# Mutations in a nanobody modelled against a YbaB/EbfC family protein

An aspartate flanked by arginines marks a helical stretch of the target, a YbaB/EbfC family nucleoid-associated protein from Actinomycetota. All structures and outcomes described here were predicted by computation, and none was measured experimentally.

Target sequence: MDGDLDRRLAAMVQQAQVQAQQIQDVQREIGVSTVTGRAGNGMVNVTVRGTGQITDISIDPDAVRYYDAGTLGAVVLEAVNDGVRRAVTLARDRYAEVMPDTRPFDQVLAQLDDGTQRGRPTDDTGTDYGSW

Starting nanobody (VHH): QVQLVESGGGLVQAGGSLRLSCAASGITFSDSNVAWYRQDPGKQRALVARIITGGITLYDDSVKGRFTISRDNAKNTVHLQMNSLKPEDTAVYYCNAFDVDTRERYWGQGTQVTVSS

The two are predicted to dock like this:
């Protein structure tokens, strides 16, 4: 009786330790991974760590010649948002293998998609749009 | 039904090369994390290389610079190019796929790689 309970408890502890190690391994893998967000037909590239930190923005000189300053800013923003979305997707897809669900990442991805739609300026005429 | 079929294993002399292939049916590799594992006699399977959705690759330190994992979405295959092979690379190599949408995991039957000194 007691020996059987001890074996069951030891097995449960071992399984929890394996799960914890797998999660730690994913965290390290994500921490050294990068993704690239792109916009402007590939002329603007943004490097984002799997953790979300933006580490580089590369702008082709042709983009500087083709776009005015305001348009170039919007293209850079588009590339940043693409990079952030890719970083969250990287984490979601990798953690899916070691966690029971990915709802937190799915919620972030949904918010990023909604936020890019809401990146349209609010109406300068003072119209109250409310939530979309 | 999902099947993963490995091929390309065999006997090769040290310093030589092999190209392993994993062909899938019933699952789409572009929507999957795909990995190669190896199993030594008496040991648990160990990760060799991984390619996740989006194309990011990861390698065990012992194979970095010698092995390359790649995916061909048109043929629904993943490859492991194994260069500069050493006798310690001798093992059974398994293809593993995890479908990130269905959260199901699949294994192939394994292919033997033997590297003679």
């Amino acid at each position: 009786m007691d020996g059987d309970l001890d074996r069951r408890l030891a097995a449960m502890v071992q399984q929890a330790q394996v799960q914890a190690q797998q999660i730690q391994d994913v965290q390290r893998e994500i921490g050294v991974s990068t993704v690239t967000g792109r916009a402007g037909n590939g002329m603007v590239n943004v490097t984002v760590r799997g953790t979300g930190q933006i580490t580089d923005i590369s702008i082709d000189p042709d983009a500087v010649r083709y776009y005015d300053a305001g348009t170039l800013g919007a293209v850079v923003l588009e590339a940043v948002n693409d990079g952030v979305r890719r970083a969250v997707t990287l984490a979601r897809d990798r953690y899916a293998e070691v966690m029971p669900d990915t709802r937190p990442f799915d919620q972030v991805l949904a918010q990023l998609d909604d936020g890019t739609q809401r990146g349209r300026p609010t109406d300068d005429t003072g119209t109250d749009y409310g939530s979309w | 039904q999902v099947q993963l079929v490995e091929s390309g294993g065999g006997l090769v002399q040290a310093g030589g090369s092999l190209r392993l292939s994993c062909a899938a049916s019933g699952i789409t590799f572009s929507d999957s994390n795909v990995a190669w594992y190896r199993q030594d006699p008496g040991k648990q399977r160990a990760l060799v290389a991984r390619i996740i959705t989006g194309g990011i690759t990861l390698y065990d330190d012992s194979v970095k610079g010698r092995f390359t994992i790649s995916r061909d979405n048109a043929k629904n295959t993943v490859h492991l190019q194994m260069n500069s092979l050493k006798p310690e690379d001798t093992a059974v190599y398994y293809c593993n796929a995890f479908d990130v949408d269905t959260r199901e995991r699949y294994w192939g039957q394994g292919t033997q790689v033997t590297v003679s000194s």

Residues are numbered sequentially along each chain, not by an antibody scheme. All mutations were in the binder, and each variant was built on and compared with the template, meaning the best design up to that point. The starting nanobody had no reliably predicted position on the target.

## F98Y

The modelled interface deteriorated with F98Y. The mutation added a hydroxyl to an aromatic ring in CDR3, but neither version docked reliably, so contacts could not explain the decline.

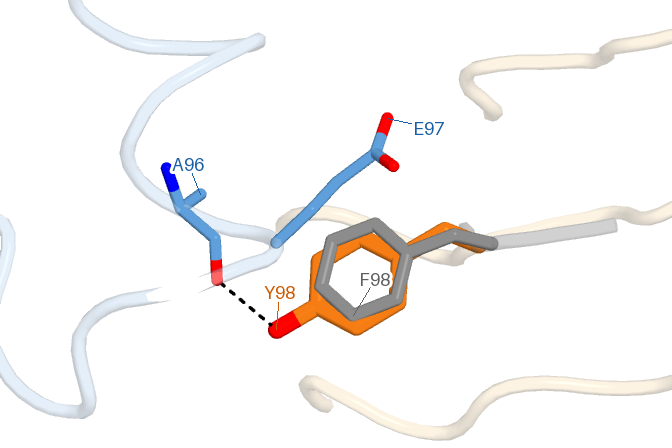
F98Y near target A96 and E97, with the old side chain in gray, the new one in orange and target residues in blue. Dashes in these pictures mark polar contacts in a single prediction; the description keeps to bonds found in a majority of the models.

## N33D+R50E

N33D+R50E made the modelled interface worse. It put acids in place of a CDR1 amide and a CDR2 base. The placement stayed uncertain, and the starting design remained the template.

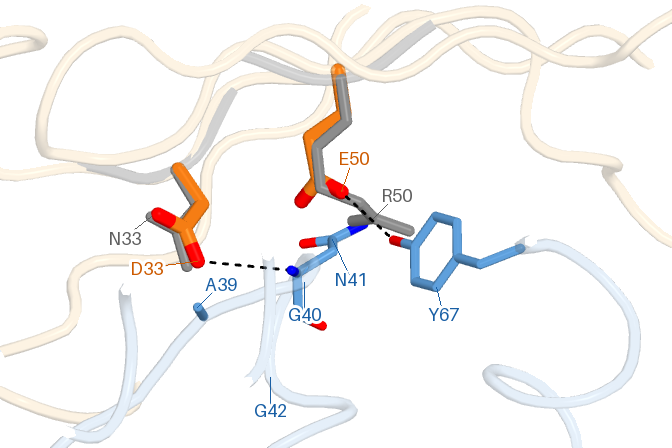
N33D+R50E with target A39, N41 and Y67.

## I52T+I56D+V100T

With I52T+I56D+V100T, the modelled interface deteriorated. Hydrophobic side chains in CDR2 and CDR3 became polar or charged. Less nonpolar surface may have mattered, although no dependable pose was available to show it.

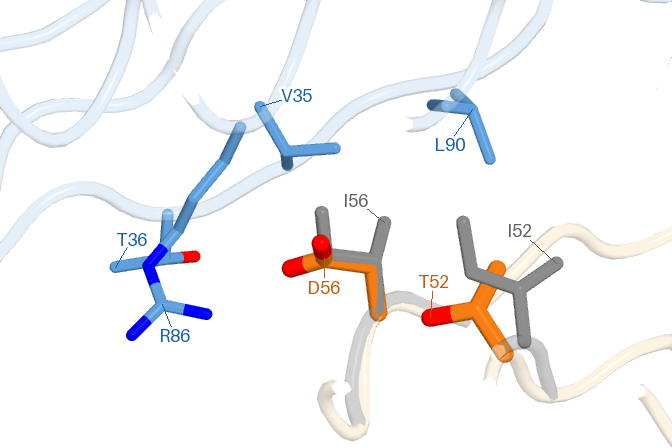
I52T and I56D with target V35, R86 and L90.

## V100A+R105K

V100A+R105K led to a poorer modelled interface. Within CDR3, it trimmed a hydrophobic side chain and exchanged one base for another. Docking remained unresolved, leaving the cause unknown.

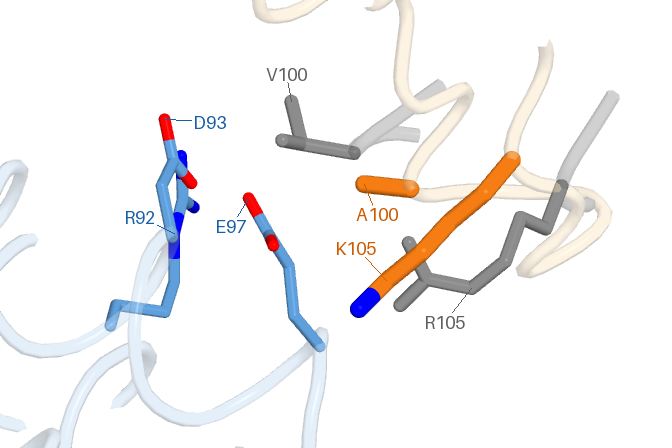
V100A+R105K with target R92, D93 and E97.

## T53A+F98R+R105S

The modelled interface declined with T53A+F98R+R105S. CDR2 lost a hydroxyl, while CDR3 lost a ring and had its positive charge relocated. No trustworthy contacts emerged, and the template was unchanged.

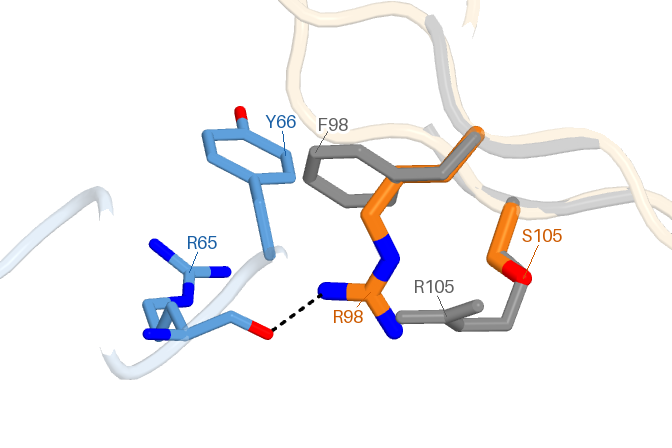
F98R and R105S with target R65 and Y66.

## I52V+G54S+E104Q

I52V+G54S+E104Q improved the modelled interface greatly and became the template. The nanobody now had a defined pose. In CDR2, V52 rested against target L90 and D93, and S54 hydrogen-bonded to D93 through both backbone and side chain. Q104, in CDR3, made no consistent contact.

A compact valine may have let the loop approach the helix, and serine offered a hydroxyl that glycine lacked. The mutations arrived together, however, so none could be credited alone.

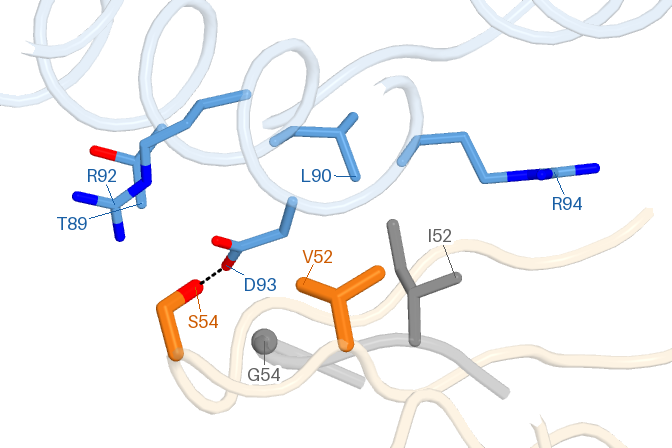
I52V and G54S with target L90, R92, D93 and R94.

## N33D+R105K

The modelled interface deteriorated sharply with N33D+R105K, and the defined pose disappeared. In the template, binder N33 hydrogen-bonded to target E97 and the backbone of D93, while binder R105 formed a salt bridge with E97. Aspartate probably placed a repulsive charge beside these acids while removing a hydrogen-bond donor. Lysine kept the positive charge but not arginine's geometry, and its share of the loss was unclear.

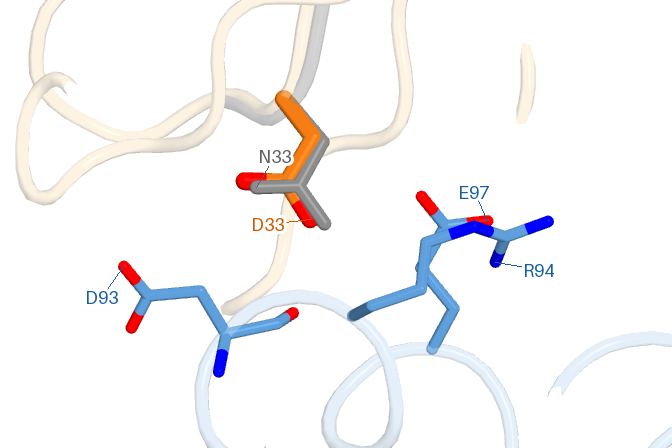
N33D with target D93, R94 and E97.

## N33H+R50E+S54P

N33H+R50E+S54P left the modelled interface far worse, with no reliable placement. Binder R50 had formed salt bridges with target E29 and E97 and lain against R94, despite their shared charge. Glutamate would be expected to repel both acids. Proline lacked the backbone NH and hydroxyl available to binder S54 for bonding with target D93, and histidine may have fitted poorly where binder N33 had met D93 and E97.

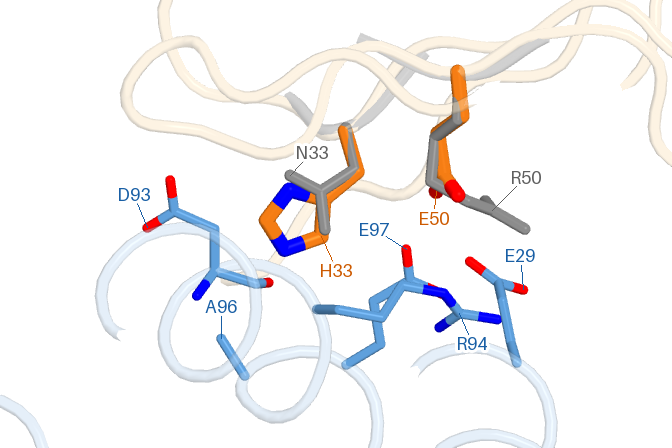
N33H and R50E with target E29, D93, R94 and E97.

## V52I+D101R

A large deterioration of the modelled interface followed V52I+D101R. Binder V52 had nestled against target L90 and D93, whereas binder D101 had no persistent partner. Restoring isoleucine coincided with a return to uncertain docking, which suggested limited room at position 52. The charge reversal in CDR3 could also have been responsible.

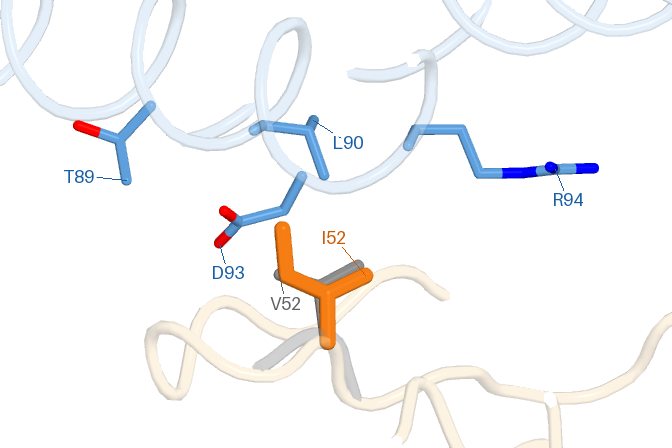
V52I with target T89, L90, D93 and R94.

## T53R+V100L

T53R+V100L improved the modelled interface and was carried forward. At binder position 53, threonine's hydrogen bond to target D93 gave way to a salt bridge, although the arginine also came near the positively charged target R92. In CDR3, V100 had only grazed target A96, while the longer L100 packed against both A96 and E97. Charge pairing and fuller packing were both plausible contributors.

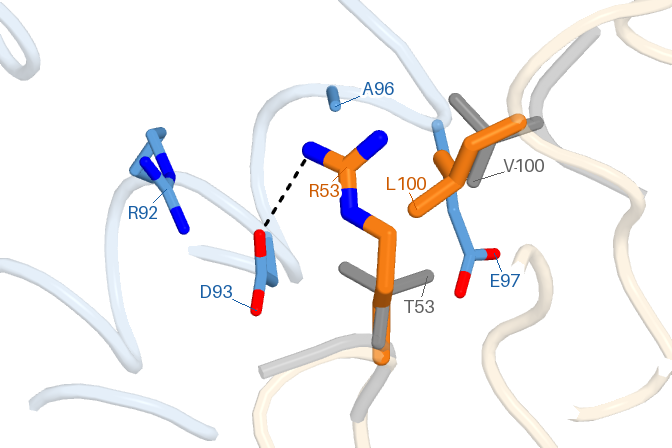
T53R+V100L with target R92, D93, A96 and E97.

## I56K+L58P

With I56K+L58P, the modelled interface deteriorated severely and docking became unreliable. In CDR2, I56 had covered target R86, T89 and L90, and L58 had leaned on target E29 and L90. Lysine probably brought an unfavorable charge toward R86, while proline shortened the hydrophobic reach and may have distorted the backbone.

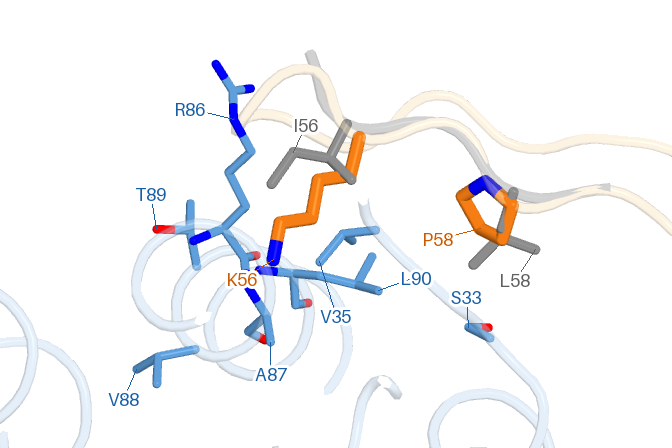
I56K+L58P with target S33, R86, T89 and L90.

## R50Y+I56Y

R50Y+I56Y produced a much poorer modelled interface, without a settled pose. Tyrosine could not reproduce the salt bridges from binder R50 to target E29 and E97. At binder position 56, its broad ring may not have fitted the surface that isoleucine occupied on target R86, T89 and L90.

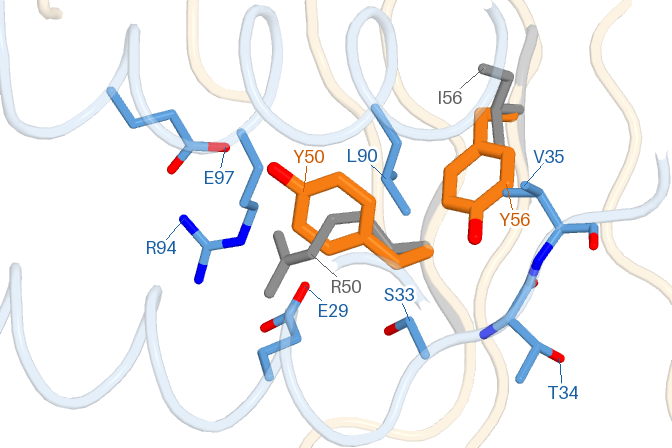
R50Y+I56Y with target E29, L90, R94 and E97.

## G55D

The modelled interface improved with G55D, which joined the template. Neither glycine nor aspartate at this CDR2 position made a lasting contact with the target, so contacts did not explain the gain. An effect on loop shape or overall charge was possible.

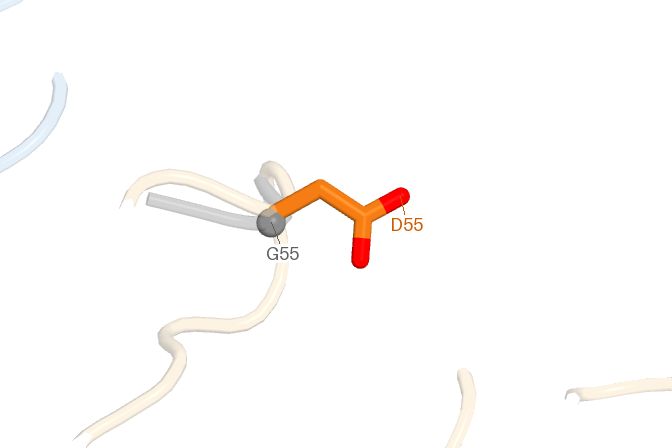
G55D, with no target residue close enough to be drawn.

## N33H+V52K+R53H

N33H+V52K+R53H caused the modelled interface to deteriorate markedly, and the pose was no longer dependable. All the replaced residues had touched target D93: N33 by a hydrogen bond to its backbone, V52 by packing and R53 by a salt bridge. Lysine was probably too long and polar for valine's place beside target L90. Histidine, usually neutral, would be a poor substitute for R53 and might disturb the bond from binder N33 to target E97.

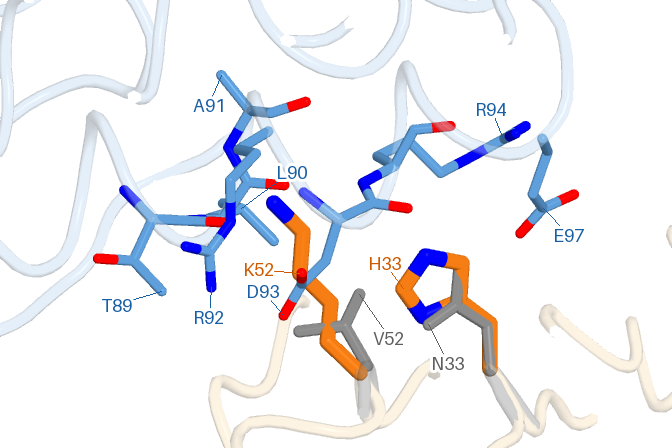
N33H and V52K with target L90, D93 and E97.

## T57K+L58N+L100N

The modelled interface worsened greatly with T57K+L58N+L100N, although a pose persisted. Binder K57, like the threonine before it, only brushed target T34. Binder L58 had packed against target E29, S33 and L90, whereas N58 kept only S33, adding a hydrogen bond to it. Binder N100 merely skimmed target A96 and no longer covered E97.

Elsewhere, binder I56 gained contact with target V35, but binder R103 lost its hydrogen bond to the E97 backbone. The new contacts apparently did not compensate for the lost leucine packing.

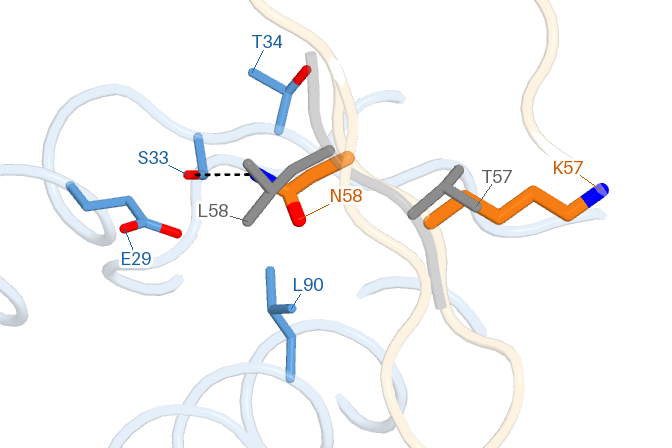
T57K and L58N with target E29, S33, T34 and L90.

## V52T+R53T+I56D

V52T+R53T+I56D brought a steep deterioration of the modelled interface and left the docking uncertain. Threonine made binder position 52 polar where valine had met target L90 and D93, and aspartate put a charge where binder I56 had covered R86, T89 and L90. R53T gave up the salt bridge to target D93, but an earlier template had docked with T53. The added polarity around L90 was therefore the likelier cause.

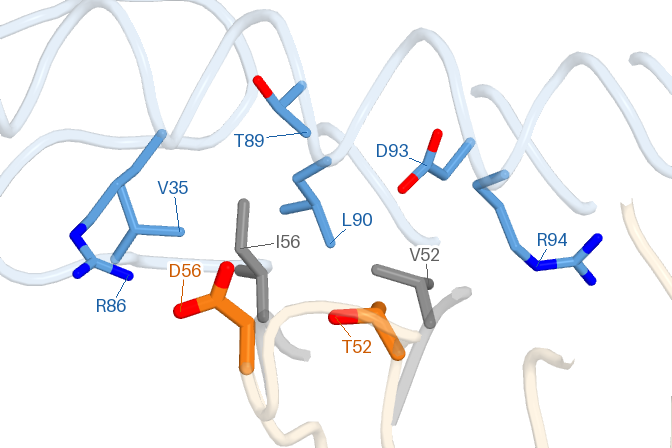
V52T and I56D with target R86, T89, L90 and D93.

## The resulting design

The best design overall carried I52V+T53R+G54S+G55D+V100L+E104Q. Its modelled interface was far better than that of the start, though predicted with only moderate confidence.

Final sequence: QVQLVESGGGLVQAGGSLRLSCAASGITFSDSNVAWYRQDPGKQRALVARIVRSDITLYDDSVKGRFTISRDNAKNTVHLQMNSLKPEDTAVYYCNAFDLDTRQRYWGQGTQVTVSS

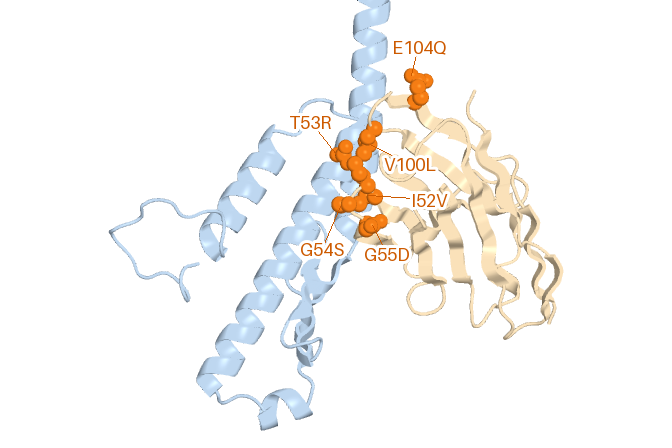
The whole final complex, with the target in pale blue, the binder in pale orange and side chains that differ from the start as orange spheres.

## What the predictions favored

The predictions favored hydrogen-bond donors and positive charge facing the target's acids. Target D93 was met by binder N33, R53 and S54, and target E97 by binder N33, R50 and R105, with R50 also reaching E29. Binder R103 hydrogen-bonded to the backbone of target A96 and E97 and lay against target P100.

Around target L90, they favored aliphatic side chains: a compact valine at binder position 52, isoleucine at 56 and leucine at 58. Binder L100 covered target A96 and E97, with further packing from F98 on E97 and framework L47 on E29. Aspartate was preferred to glycine at binder position 55, for reasons the contacts did not reveal.

The changes to avoid, according to the models, were acids or histidine at binder position 33, loss of R50, proline at 54 or 58, and polar, charged or bulkier replacements at 52, 56 and 58. Because these were tested in combinations, the evidence applied more firmly to the overall pattern than to any single mutation.